# Redesigning a minibinder against a Bacillales DUF3310 protein

A lone histidine, surrounded by aromatic and basic side chains, marked the largely helical binding site on the target, a DUF3310 domain-containing protein from Bacillales. All structures and binding outcomes described here were computed, not measured.

Target sequence: MSNDNVQHPSHYTHGKYETIDVIEDITSGYDDGFTAHCVGTAVKYLYRAPHKHESPLEDLRKAAKYVEFAINRETKRAEENGKGTV

Starting 91-residue minibinder: SDNMEYAFEILRRPVLRDDATIEELVEAAAEVIKALEEILAEEGEDDEELEEIIRLAREAIAASDDREEVADKLDEINDLLAERYARRLQQ

The binder met the target mainly through its first and fourth helices. Each round was compared with the reference, the best design up to that point, which was initially the starting sequence. All changes were made in the binder.

## Round 1: R17Q/A82I

With R17Q/A82I in place, predicted binding was weaker than for the reference. The loop residue R17 had rested against target I20, which glutamine only grazed. On helix 4, isoleucine kept alanine's contacts with target F34, Y66 and F69 and added H37, but binder D79 lost its bonds to target Y45 and K62. The branched side chain may have crowded its aromatic neighbors, although the two changes could not be separated.

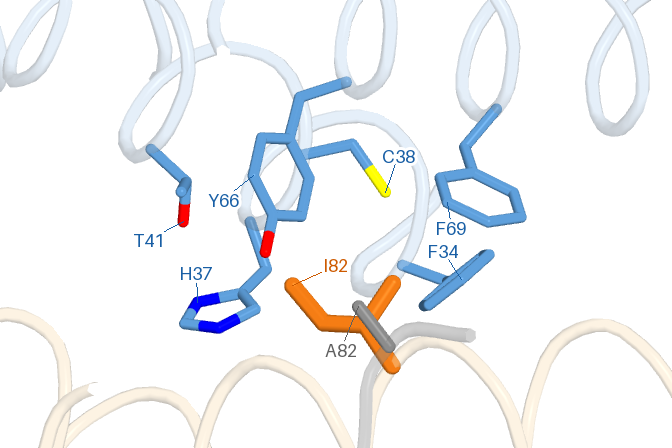
A82I beside target F34, H37, Y66 and F69, with the old side chain gray, the new one orange and target residues blue. The close-ups each come from a single predicted structure, whose polar contacts are dashed; the text goes by what most predictions agree on, which may be fewer bonds.

## Round 2: D79G/A86Y

The modeled effect of D79G/A86Y on binding was strongly unfavorable. On helix 4, D79 had hydrogen-bonded to target Y45 and Y66 and paired with K62; glycine retained only a backbone bond to Y66. Tyrosine at 86 gave up target F34, kept F69 and bonded to N72. Removing a well-connected carboxylate was a plausible cost, as was the bulk of the new ring.

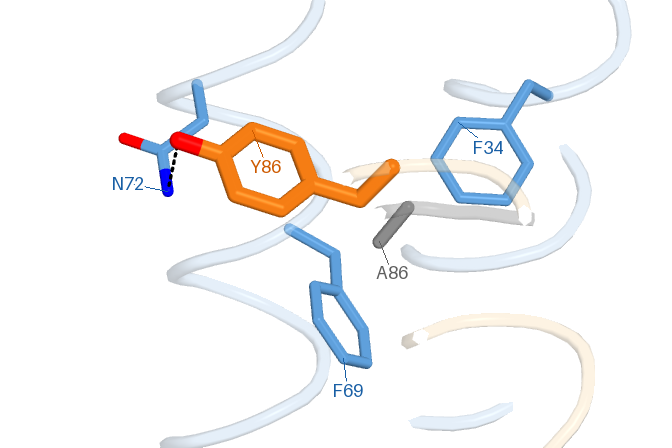
A86Y with target F34, F69 and N72.

## Round 3: N78A/Q91L

N78A/Q91L was predicted to make the binder less potent. Alanine could not replace the hydrogen bonds from N78, on helix 4, to target H37 and T41, and binder V15 lost its backbone bond to target K44. The terminal leucine lay against target F34, N72, R73 and K76, where glutamine had merely brushed K76. Extra packing at the chain end apparently did not offset the losses.

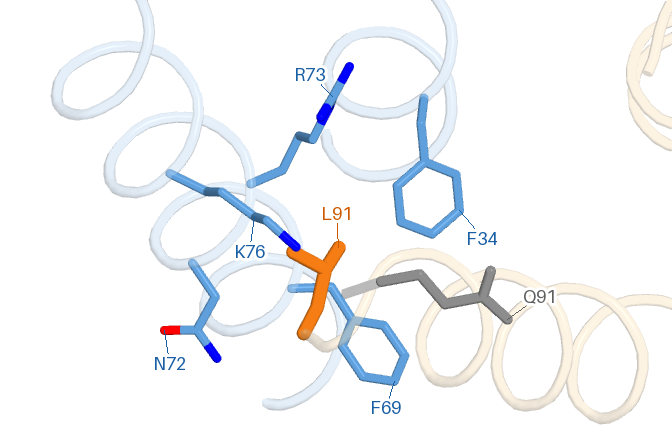
Q91L near target F34, N72, R73 and K76, with the old binder superimposed on the new pose.

## Round 4: F8Y/D19N

The F8Y/D19N variant performed on par with the reference in the model, and was not retained. On helix 1, tyrosine preserved phenylalanine's contact with target F34 but not with H37, and its hydroxyl found no partner on the target. Loop position 19 made no lasting contact in either form.

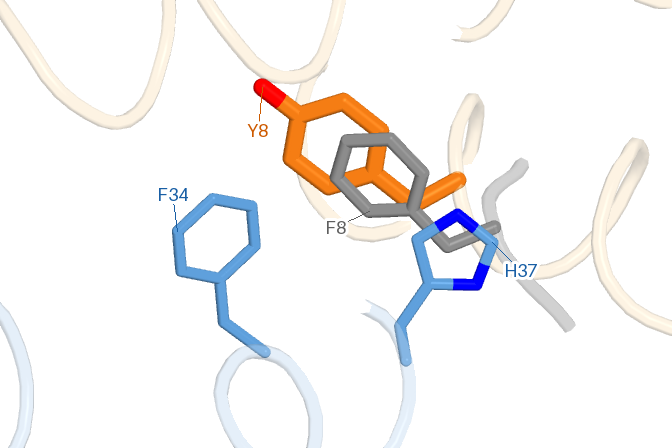
F8Y with target F34 and H37.

## Round 5: N78L/D79I

With N78L/D79I, computed binding was about the same, so the reference stayed. The new hydrophobic side chains gave up the polar links to target H37, T41, Y45 and K62; both leaned on Y66, and isoleucine also on K62. The pose shifted, letting binder R12 bond to target H37 and T41, and binder D75 to target Y45, while binder L16 and R17 lost packing. Other residues thus seemed to take over the abandoned polar partners.

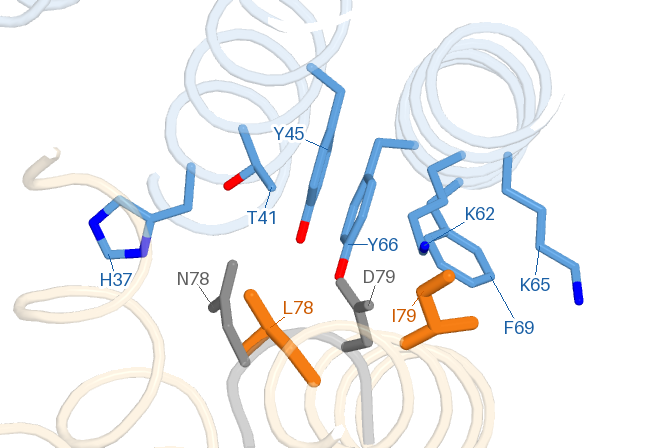
N78L/D79I among target H37, T41, Y45, K62 and Y66.

## Round 6: D72N/A86P

D72N/A86P had an unfavorable predicted effect. Neutralizing D72 on helix 4 removed its salt bridge to target K52. Proline at 86 kept target F34 but lost F69, and binder D79 no longer bonded to target Y45. Because proline lacks a backbone NH, it may also have distorted the helix.

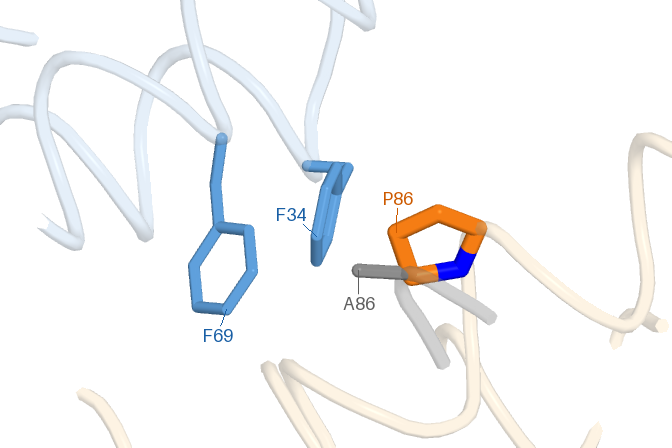
A86P with target F34 and F69.

## Round 7: L56I/L89Q

L56I/L89Q left the binder about equally potent in the prediction, and was set aside. Position 56, on helix 3, lay outside the interface. Near the end of helix 4, glutamine exchanged leucine's packing against target F34 for a hydrogen bond to R73, keeping the backbone bond to K76. The trade appeared roughly even.

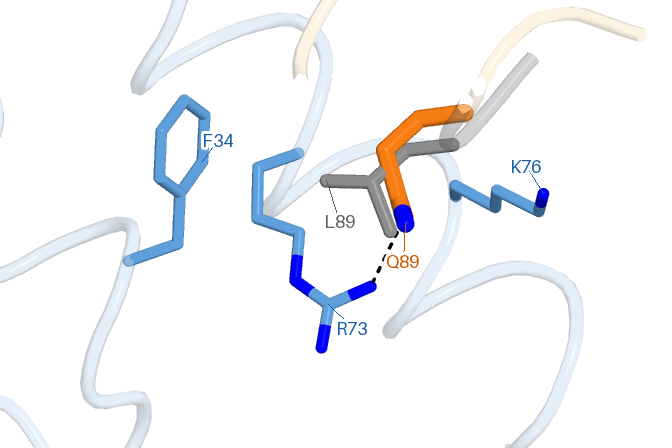
L89Q with target F34, R73 and K76.

## Round 8: D19N/E68D

The D19N/E68D variant was predicted to match the reference, which was kept. Position 19 again had no steady partner. Shortening E68 on helix 4 broke its salt bridge to target K52, suggesting that this link was dispensable while binder D72 still paired with the same lysine.

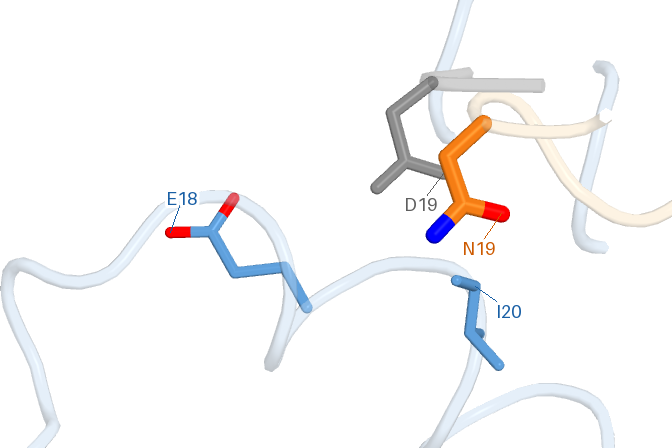
D19N near target E18 and I20.

## Round 9: D75W/N78S

With D75W/N78S in place, modeled binding was far weaker. D75, on helix 4, had bridged target K44 and R48; tryptophan instead pressed against K44 and Y45. Serine at 78 reached target H37 but not T41, and binder D72 lost target K52. A large, uncharged ring may have fitted poorly in this basic patch, though serine could have shared the blame.

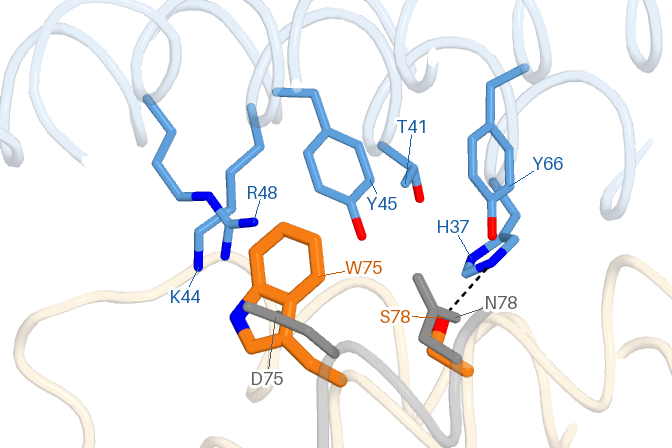
D75W/N78S with target H37, T41, K44, Y45 and R48.

## Round 10: I77V/A86N

The computed effect of I77V/A86N was favorable, and this variant became the reference. Asparagine at 86 released target F34, stayed against F69 and hydrogen-bonded to N72. Binder F8 and R12 gained bonds to target H37, and binder N78 a backbone bond to target Y66.

Tyrosine had also reached N72 in round 2, alongside D79G, so that bond alone did not ensure a gain. A compact amide may have suited the spot better. Position 77 on helix 4 had no steady target contact, but an indirect contribution remained possible.

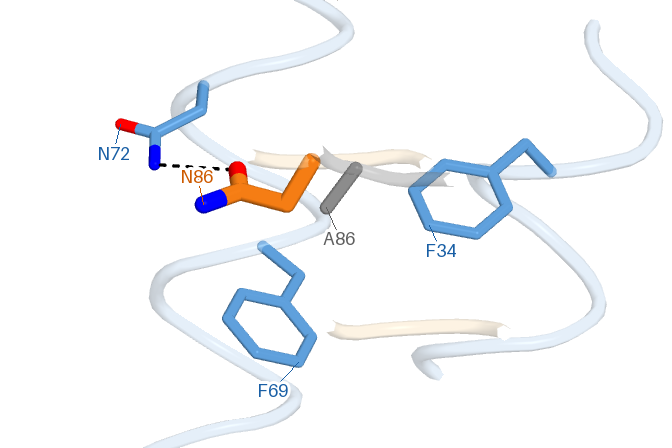
A86N with target F34, F69 and N72.

## Round 11: R12Y/D75G

R12Y/D75G was expected to leave potency about equal, and was not carried forward. On helix 1, tyrosine lost arginine's hydrogen bond to target H37 but still packed there, touched E24 and bonded to T27. Glycine at 75 surrendered the salt bridges to target K44 and R48. Either the new contacts compensated, or removing this side chain cost less than the tryptophan result had implied.

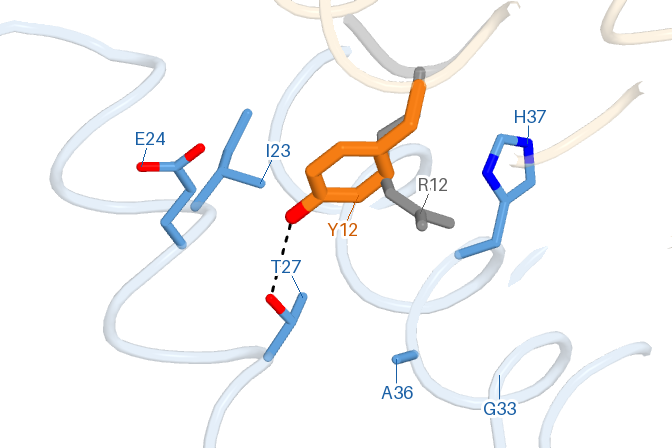
R12Y with target E24, T27 and H37.

## Round 12: D79I/A82I

The D79I/A82I variant performed far worse than the reference in the prediction. No reliable pose emerged, so its contacts could not explain the result. The changes replaced the aspartate serving target Y45, K62 and Y66, and the alanine nestled among F34, Y66 and F69. Since D79I had been tolerated with N78L, whereas both variants containing A82I fared poorly, crowding at 82 was a reasonable but unproven explanation.

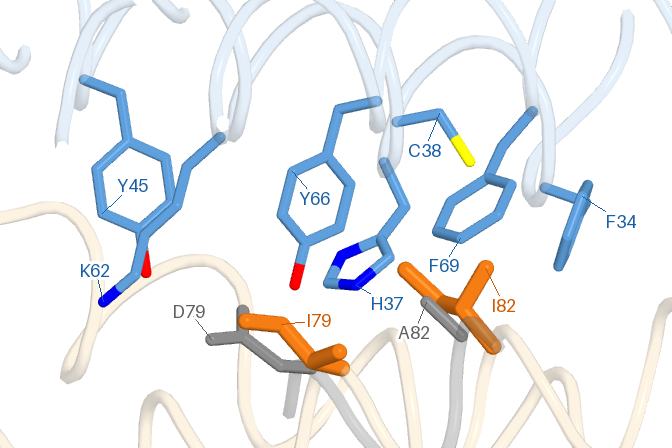
D79I/A82I with target F34, Y45, K62, Y66 and F69.

## Round 13: E5Q/F8V

With E5Q/F8V, predicted binding was essentially unchanged, and the reference stood. Both residues lay on helix 1, where position 5 only skimmed the target before and after. Valine at 8 still touched target H37 but lost F34, and the hydrogen bonds from binder positions 8 and 12 to H37 disappeared. An aromatic ring at 8 therefore seemed optional.

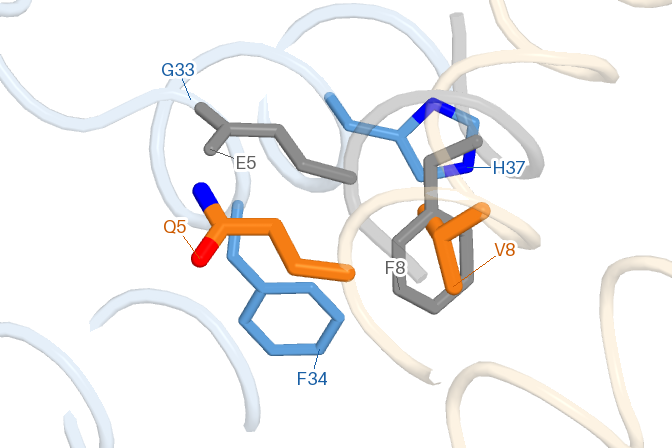
E5Q/F8V with target G33, F34 and H37.

## Round 14: R12H/L89Q

R12H/L89Q had a favorable modeled effect and became the new reference. Like arginine, histidine at 12 packed against target H37 and hydrogen-bonded to it. Glutamine at 89 added a hydrogen bond to the existing contact with target R73. Elsewhere, binder R13 paired with target E24 and binder N78 gained a bond to target Y66, while binder F8 lost its backbone bond to target H37.

The shorter, mostly neutral histidine may have suited this basic surface better than arginine. L89Q had shown no benefit in round 7, but the background had since changed, so neither change could take sole credit.

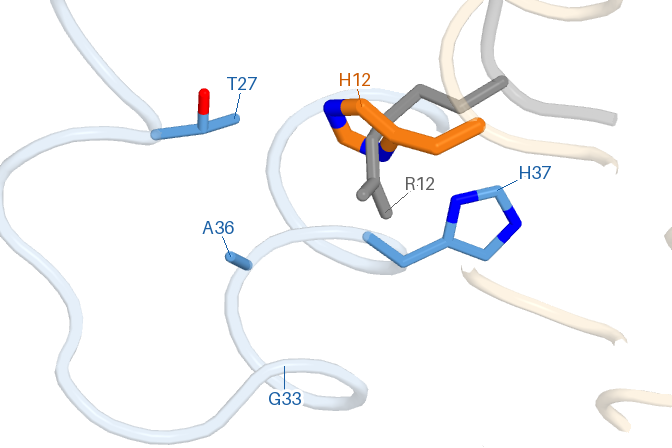
R12H with target T27, G33, A36 and H37.

## Round 15: I39A/E69K

I39A/E69K left predicted potency about the same and was not adopted. Neither position 39 on helix 2 nor position 69 on helix 4 held a steady target contact, which was consistent with tolerance of both a truncation and a charge reversal.

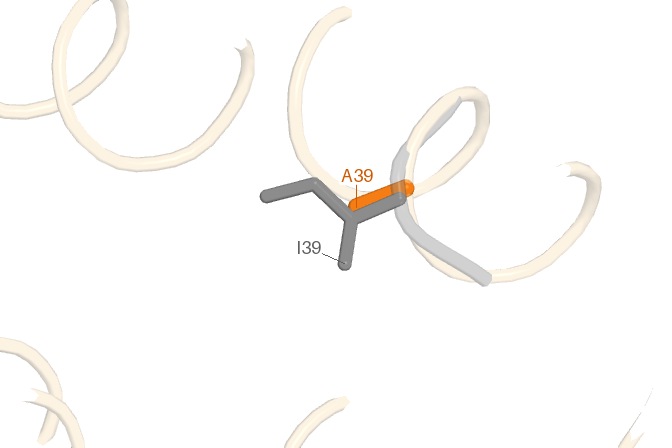
I39A, with no target residue near enough to be drawn.

## Round 16: D65G/E83A

The D65G/E83A variant performed level with the reference in the model and did not replace it. Binder loop position 65 lay off the interface. On helix 4, alanine at 83 lost glutamate's salt bridge and packing with target K65 but kept F69. That ion pair evidently contributed little.

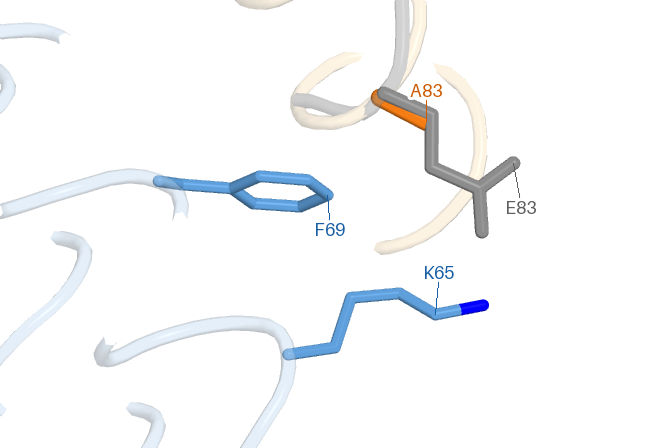
E83A with target K65 and F69.

## Round 17: A30G/E83A

With A30G/E83A in place, computed binding was again about the same, and the reference was kept. Position 30 on helix 2 did not engage the target. Alanine at 83 once more retained only target F69, reinforcing the inference that the link to K65 was expendable.

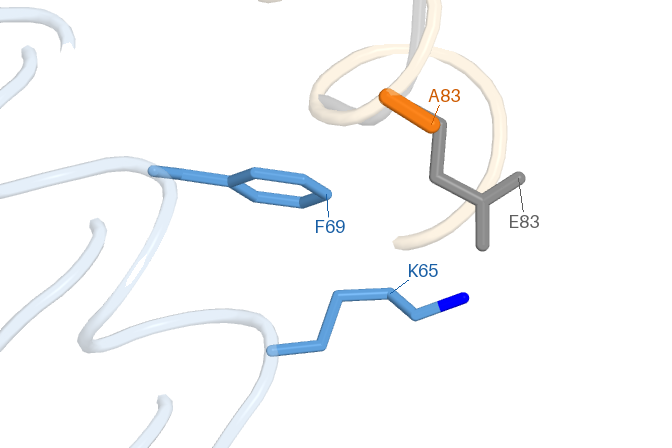
E83A beside target K65 and F69.

## The final design and the target's preferences

The best design came from round 14 and carried R12H/I77V/A86N/L89Q. It was predicted to bind far better than the starting sequence, with a confidently modeled interface.

Final sequence: SDNMEYAFEILHRPVLRDDATIEELVEAAAEVIKALEEILAEEGEDDEELEEIIRLAREAIAASDDREEVADKLDEVNDLLAERYNRRQQQ

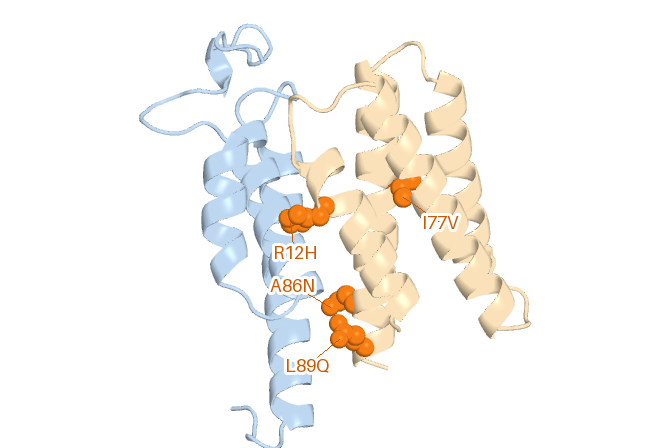
The final complex, with the target pale blue, the binder pale orange and side chains that differ from the start shown as orange spheres.

The predictions favored a fourth helix that matched the target's basic and aromatic surface. Binder aspartates at 72, 75 and 79 met target K52, K44/R48 and Y45/K62/Y66, respectively, while binder N78 bonded to target H37 and Y66. Positions 75, 78 and 79 could be replaced in particular pairings, but without gain. A small alanine was preferred at 82, among target F34, Y66 and F69, and amides at 86 and 89 suited target N72 and R73.

On helix 1, the favored design placed histidine at 12 against target H37, R13 opposite target E24, and hydrophobic L16 against target I23, G40, T41 and K44; L16 itself was never varied. Binder positions 8, 68 and 83 were forgiving. The predictions argued against bulk at 75 or 82, proline or tyrosine at 86, and stripping the polar side chains from 78 or 79 without compensation, although each warning rested on paired changes.